User: An arginine on a helix near the target's C-terminus meets three binder side chains at once. The target is a uroporphyrinogen decarboxylase (URO-D) domain-containing protein from Chloroflexota, possibly a single domain of it.

Target sequence: MISPTIFENFVAPYDADLIAAAHEAGQRIVYHTCGGMMPILETIAAMQPDAMETFTPKAMGGDVRLAEAKRRIGDKVCMIGSFDQFHNFMNCSEADTRAAVRRAFADAGEGGGFILSPSDHFFDADPTLIAAFADEARACVYN

Starting minibinder, 69 residues: GVSVEVIRKGDNLTFIIEYNDIPVAVGVMKDKDDDVFLAFFYDEDDEPVAVEIDKDGEVSPALYLSYSV

Here is the predicted structure of the unmutated complex.
């Protein structure tokens, strides 16, 4: 993990230029990062990607507080990720999976621009819980 | 391949995104705010996939840029 100052001075200017080039070519672009996101949220948003990914929660070793991230940058970028598949797609009840979906949409669904997806691959997951994840999203209503 | 179910609920569009009939992401957007919806997920070979999805559920490729700490 590099410091926010190093990211701001030595990474962000070059990645912002790449994003601008993508936009000049008529392309949309997702900016992926892992590790500590909270100190650099606004720095990434200022690069103007169309979406940011992964928003790894603390239970998976990340630093993200999803509702706070939504408040800080949710009106500037689409937010993708945040679902803890390790704890909510295996070794838990269907009710646990559904509650995790509801919590994520309560934290970040308002105003739209939010995609709930696993932070890593999940092909070892329980198919019943994957189905519950999708079914709960169908039932959620946010205004 | 990628398939998308689009569900309208008031001012919101809910998207259920499947890859090879497996749900990989779900999302919400305001009907008025965006012309396209961006999604990101990993395929069965752990390769990242970024796509654009329009309001009718039509899918096209998107770019991604990765920085790892």
């Amino acid at each position: 993990m590099i410091s926010p100052t190093i990211f701001e001075n030595f990474v962000a200017p070059y990645d912002a230029d790449l994003i601008a080039a993508a936009h000049e070519a008529g392309q949309r672009i997702v900016y992926h990062t892992c590790g500590g996101m909270m100190p650099i949220l606004e720095t990434i948003a200022a690069m103007q990607p169309d979406a940011m990914e992964t928003f790894t929660p603390k239970a998976m070793g990340g630093d993200v507080r999803l509702a706070e991230a939504k408040r800080r940058i949710g009106d500037k970028v689409c937010m993708i990720g945040s679902f803890d598949q390790f704890h909510n797609f295996m070794n838990c009840s269907e009710a646990d999976t559904r509650a995790a979906v509801r919590r994520a949409f309560a934290d970040a669904g308002e105003g739209g621009g939010f995609i709930l997806s696993p932070s890593d691959h999940f092909f070892d997951a329980d198919p019943t819980l994957i189905a519950a994840f999708a079914d709960e999203a169908r039932a959620c209503v946010y205004n | 391949g990628v398939s998308v179910e689009v569900i309208r609920k008031g001012d919101n569009l809910t998207f259920i995104i499947e890859y090879n009939d497996i749900p990989v992401a779900v999302g919400v957007m305001k009907d008025k705010d965006d012309d396209v919806f961006l999604a990101f997920f990993y395929d069965e070979d752990d390769e990242p996939v970024a796509v654009e999805i329009d309001k009718d559920g039509e899918v096209s490729p998107a770019l991604y840029l990765s920085y790892s700490v």

How do they fit together?

Advisor: That arginine is R138, met by binder E5, I7 and I16. Binder strand 3 pairs with target G113 to L116, and strand 7 with target R28 to H32, while strand 4 lies against the target's strands. Every structure and binding outcome here is computed, and none is measured. Each trial mutates the parent sequence, meaning the best binder so far.

User: What does K30Q do?

Advisor: K30, on strand 3, rests against target G111. The mutation is predicted to be harmless, leaving the parent sequence unchanged. Glutamine keeps that contact, so the charge seems dispensable.

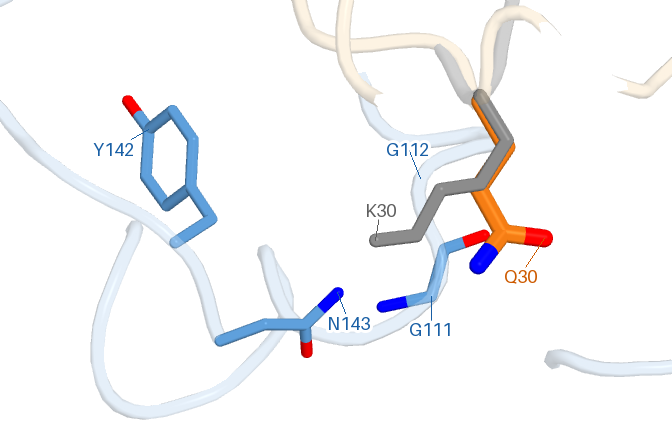
K30Q is shown with the old side chain gray, the new one orange, and target G111, G112, Y142 and N143 blue. These views use one predicted model apiece and draw its polar contacts as dashes; some don't hold up in repeat predictions, and the text doesn't count them.

User: And S66D?

Advisor: S66, on strand 7, touches target H32. Aspartate is predicted to be tolerated but is not kept. It meets the same histidine, apparently gaining nothing from its charge.

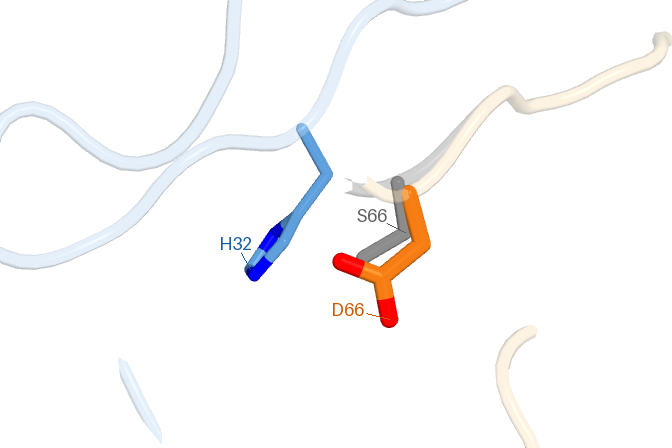
S66D is shown beside target H32.

User: What about F40Y, Y64L and L65I together?

Advisor: F40 on strand 4 touches target E53 and I80. On strand 7, Y64 meets target V30, and L65 meets D15, L18, I29 and Y31. The set performs about level in silico and is not adopted. Of those contacts only D15 drops away, suggesting that these largely hydrophobic replacements fill similar space.

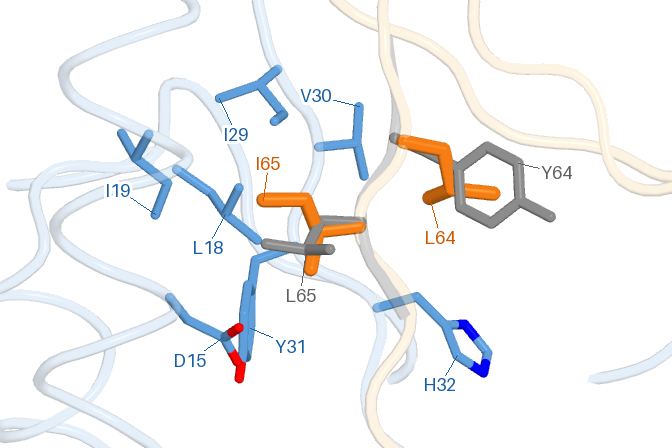
L65I and Y64L appear with target L18, I29, V30 and Y31.

User: How about I16Y, V28Q, L65V and S68V?

Advisor: I16 leans on target R138, V28 on F105 and G109, and L65 on the L18 patch, while S68 grazes C34. The calculation strongly disfavors this trial. No reliable bound arrangement emerges, so there are no new contacts to read. Polar glutamine may suit the F105 surface poorly, but no mutation is isolated.

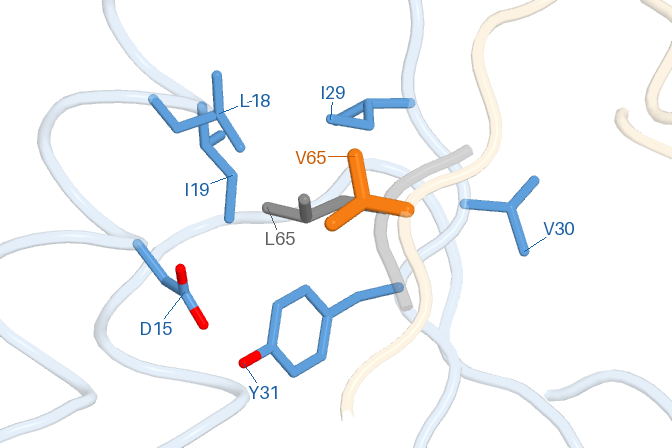
L65V is drawn with target D15, L18, I29 and Y31.

User: What follows from N20D, I22V, A39Y and F40K?

Advisor: Loop residue N20 has no lasting contact, I22 touches target I130, A39 skims I80 and I115, and F40 meets E53 and I80. The combination is predicted to be helpful and becomes the parent sequence.

Y39 now lies against target I80, I115 and S117, hydrogen bonding to the serine, and K40 forms a salt bridge with E53. Contacts at positions 20 and 22 are unchanged. Fuller packing and charge pairing along strand 4 are plausible causes, though their shares cannot be separated.

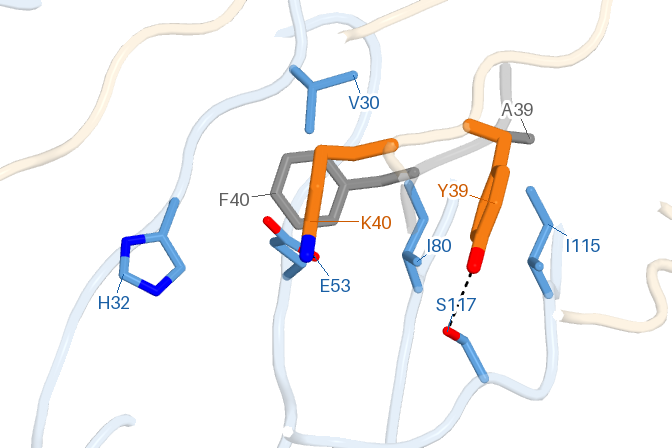
F40K and A39Y are shown with target E53, I80, I115 and S117.

User: What of E5M, K40S, Y42T and E52V?

Advisor: E5 and K40 form salt bridges with target R138 and E53, respectively; Y42 touches H121, and E52 brushes R28. This variant underperforms in silico. Both bridges vanish, although S40 hydrogen bonds to E53, T42 keeps H121 and V52 settles against R28. The lost charge pairs probably outweigh that packing.

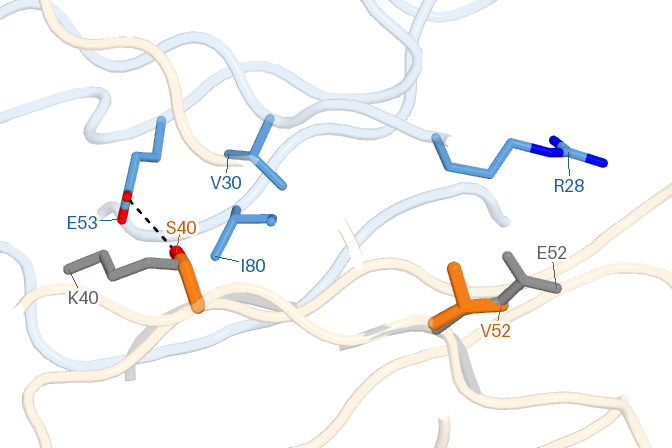
K40S and E52V appear near target R28 and E53.

User: And E5R, I16W, K40R and Y64H?

Advisor: E5 and I16 engage target R138, K40 pairs with E53, and Y64 touches V30 and H32 while hydrogen bonding to E53. Together the mutations are predicted to be harmful. R40 and H64 preserve their contacts and W16 adds target Y142, but R5 has no stable partner, and binder K9 loses its hydrogen bonds to the target backbone. Repulsion between R5 and target R138 may contribute.

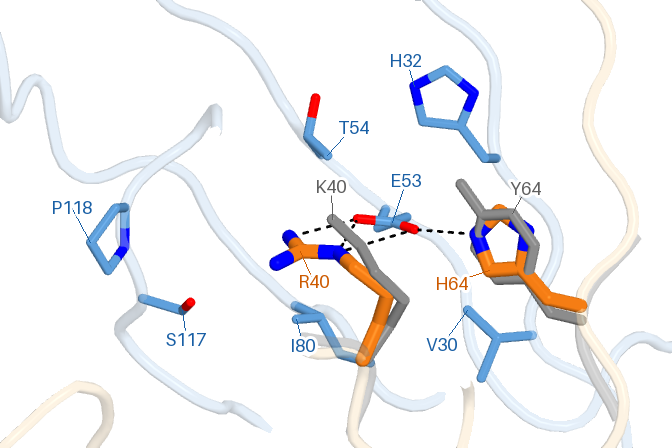
Y64H and K40R are drawn with target V30, H32 and E53.

User: What happens with L38A alone?

Advisor: L38, on strand 4, contacts target R28, I29, V30 and D50. Alanine is favored by the calculation and enters the parent sequence. It only skims the surface, while binder E52 and A62 now rest against target R28. A smaller side chain may let its neighbors settle, but the contacts do not clearly explain the gain.

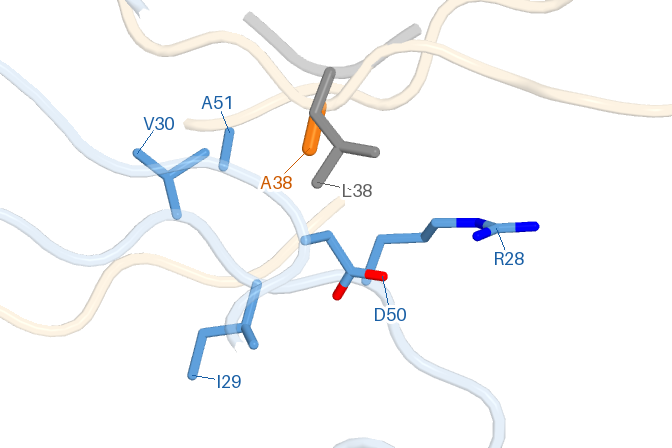
L38A is shown against target R28, I29, V30 and D50.

User: How do V26I, M29W and A38L fare?

Advisor: V26, on strand 3, sits among target F105, L116, F133 and A137. M29 grazes G112 and G113, and A38 skims the area around V30. The trial is predicted to be severely damaging. I26 loses its packing with L116 but keeps the backbone bond, W29 meets G113, and L38 regains its former contacts. Since leucine restores an earlier residue, extra bulk on strand 3 may account for the size of the drop.

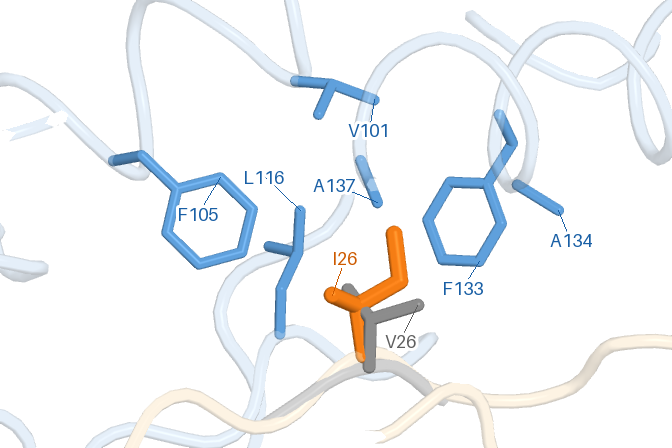
V26I appears among target F105, L116, F133 and A137.

User: What about E5L, N12Q, A25K and Y64E?

Advisor: E5 pairs with target R138, N12 hydrogen bonds to the Y142 backbone, A25 touches S117, and Y64 covers V30 and H32. In silico, this set underperforms by a wide margin. The salt bridge and that hydrogen bond disappear, and E64 puts negative charge beside target E53. K25 reaches I115 and bonds to S117, yet binder V26 loses packing with L116. Several of these changes could share the blame.

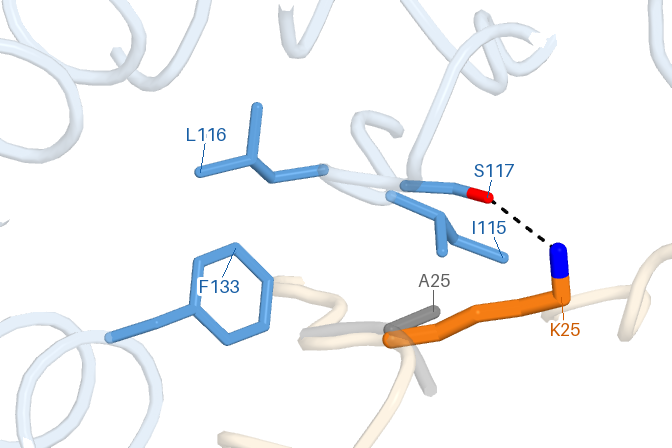
A25K is drawn with target I115, L116 and S117.

User: And I7V, F37D and Y39A?

Advisor: I7 touches target R138, F37 meets C78 and I115, and Y39 covers I80 and I115 while bonding to S117. The calculation disfavors the combination. V7 and A39 hardly reach their partners, and D37 retains only C78. Uncovering hydrophobic I115 is a likely cost.

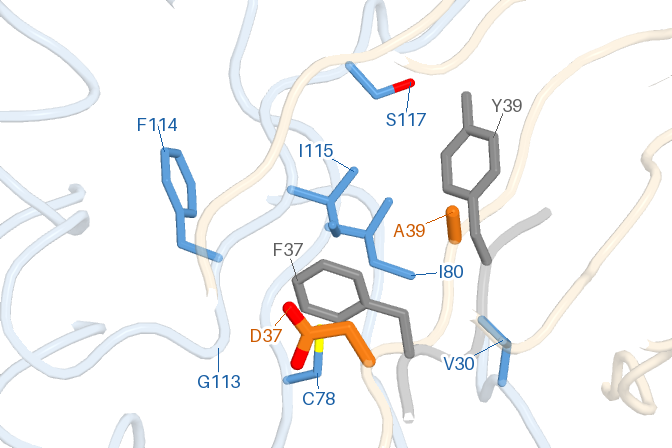
F37D and Y39A are shown with target C78, I80, I115 and S117.

User: What does E5Y do by itself?

Advisor: E5, on strand 1, holds the salt bridge to target R138. Tyrosine is predicted to be very harmful. It finds no lasting contact, and binder K9 loses its bond to the R138 backbone. This single mutation suggests that the charge pair matters, consistent with the earlier trials that replace E5.

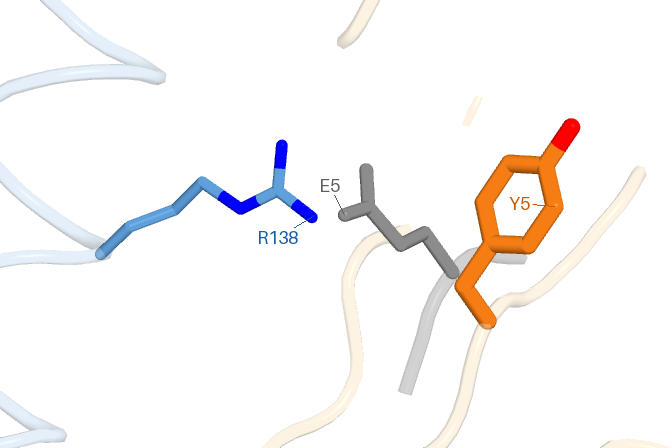
E5Y appears beside target R138.

User: How about D46V, A62Y and L65M?

Advisor: D46 touches target H121 and A62 touches R28, while L65 fills the L18 patch and makes backbone bonds to V30 and H32. This variant is heavily disfavored by the calculation. V46 leaves H121, Y62 stays on R28, and M65 keeps only I29 and the V30 bond. Loosened pairing along strand 7 is one possible cause.

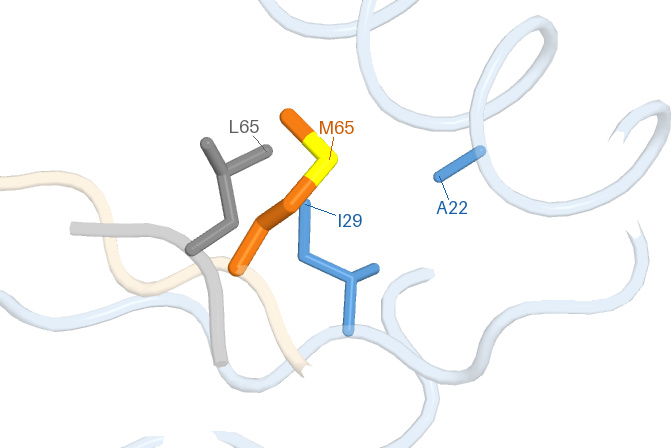
L65M is shown with target A22 and I29, with the old binder overlaid on the new pose.

User: And A25I?

Advisor: A25, on strand 3, lies against target S117. Isoleucine underperforms sharply in silico. It makes only glancing contacts, while binder V26 loses packing with target L116, and V28 with G109 and G112. A bulky, branched side chain probably keeps the strand from seating closely.

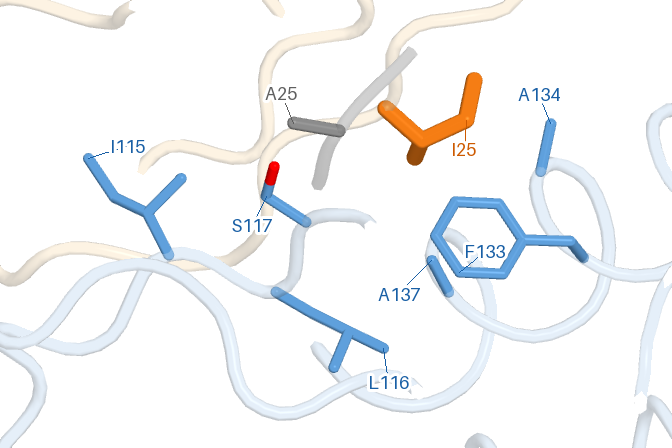
A25I is drawn among target L116, S117, F133 and A137.

User: What comes of E5D, T14S, Y42F and Y67R?

Advisor: E5 pairs with target R138, T14 grazes A137 and Y142, Y42 meets H121, and Y67 covers I2, F7 and V11. The set is predicted to be damaging. S14 and F42 change little, but D5 loses R138, and R67 gives up I2 and F7 while gaining contacts that include a salt bridge to D15. Aspartate may be too short, and arginine may cover the nonpolar patch poorly.

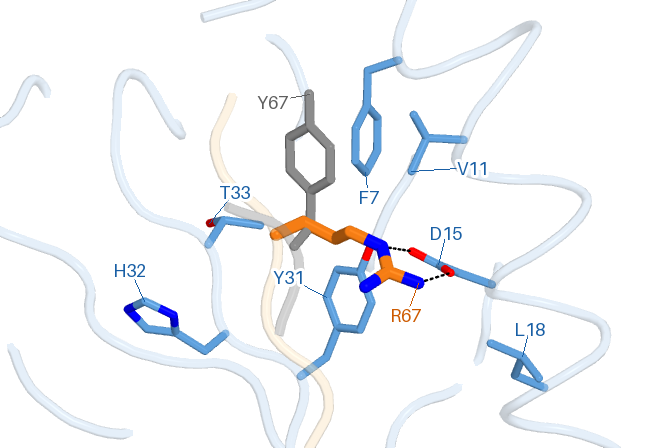
Y67R appears with target F7, V11, D15 and Y31.

User: What about V26M?

Advisor: V26 occupies the pocket formed by target F105, L116, F133 and A137. Methionine is disfavored by the calculation. It keeps the backbone bond to L116 but loses F133, suggesting that compact valine fits better than a long, flexible chain.

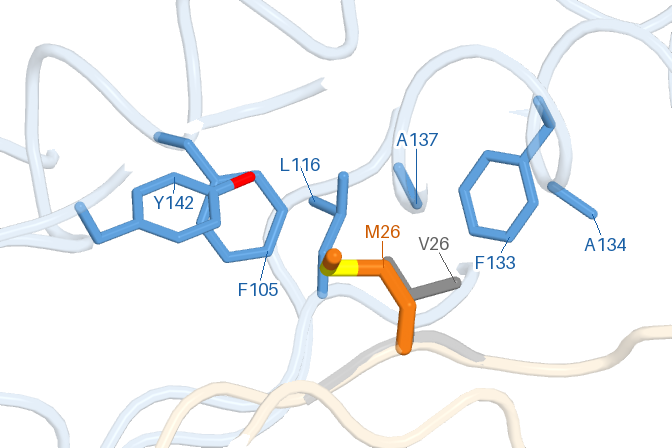
V26M is shown among target F105, L116, F133 and A137.

User: And Y64F?

Advisor: Y64 lies over target V30 and H32. The mutation is predicted to be tolerated, with no gain, so the parent sequence stands. Phenylalanine keeps both contacts, although binder S66 loses a hydrogen bond to H32. The tyrosine hydroxyl appears optional.

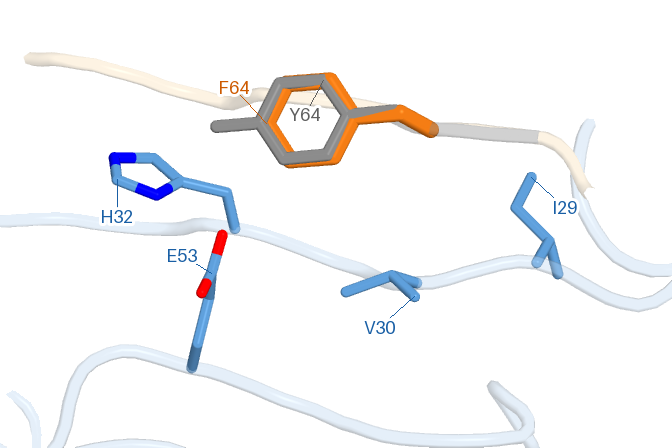
Y64F is drawn with target V30, H32 and E53.

User: How do D33N, F37L and A38L fare?

Advisor: Loop residue D33 has no regular partner, F37 touches target C78 and I115, and A38 skims the surface near V30. This variant outperforms the parent sequence in silico and replaces it.

N33 hydrogen bonds to the target G111 backbone, L37 meets G113 and I115, and L38 covers R28, V30, D50 and A51. Binder I17 also reaches I115, though Y39 loses I80 and its bond to S117. Since L38A alone is favored earlier, either the best size there depends on its neighbors or the other two mutations offset a cost.

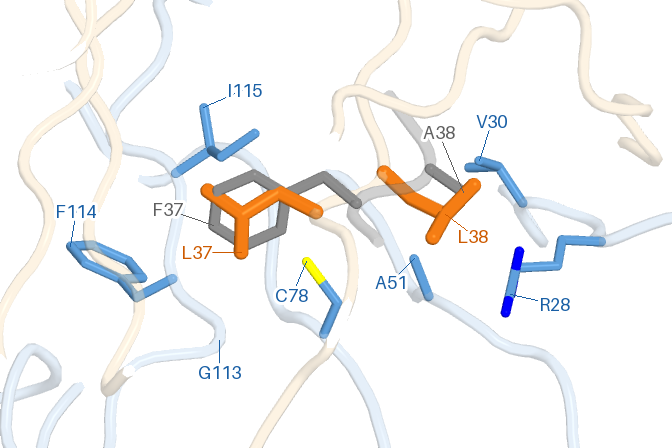
A38L and F37L appear with target R28, V30, G113 and I115.

User: Which design is best overall?

Advisor: That new parent sequence, which carries N20D, I22V, D33N, F37L, A39Y and F40K, with position 38 back at leucine. It far outperforms the start in silico, and its interface is predicted with confidence.

Final sequence: GVSVEVIRKGDNLTFIIEYDDVPVAVGVMKDKNDDVLLYKFYDEDDEPVAVEIDKDGEVSPALYLSYSV

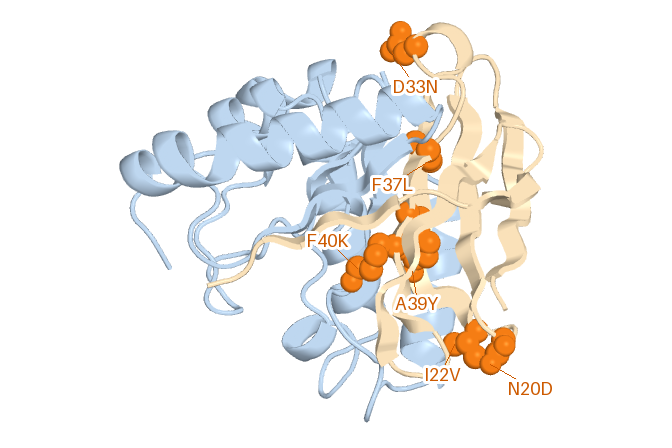
The whole complex shows the target in pale blue and the binder in pale orange, with side chains that differ from the start as orange spheres.

User: So what does this target want from a binder?

Advisor: The predictions favor two binder strands paired with the target's backbone, each carrying well-fitted side chains. On strand 3, that means small A25, compact V26 in the pocket lined by target F105 and F133, and probably nonpolar V28. On strand 7, leucine or isoleucine suits position 65, Y67 covers the target's N-terminal nonpolar patch, and position 64 accepts tyrosine, phenylalanine or leucine.

They also favor glutamate at position 5, facing target R138. With evidence only from combined mutations, they favor lysine at 40 opposite target E53, hydrophobic or aromatic residues at 37 and 39 over target I115, and asparagine at 33. Position 38 can work as alanine or leucine, and positions 30 and 66 tolerate the polar swaps tried.

The calculations argue most clearly against replacing E5 or enlarging positions 25 and 26. More tentatively, they disfavor an acid beside target E53 and the loss of nonpolar cover from target I115 or F7.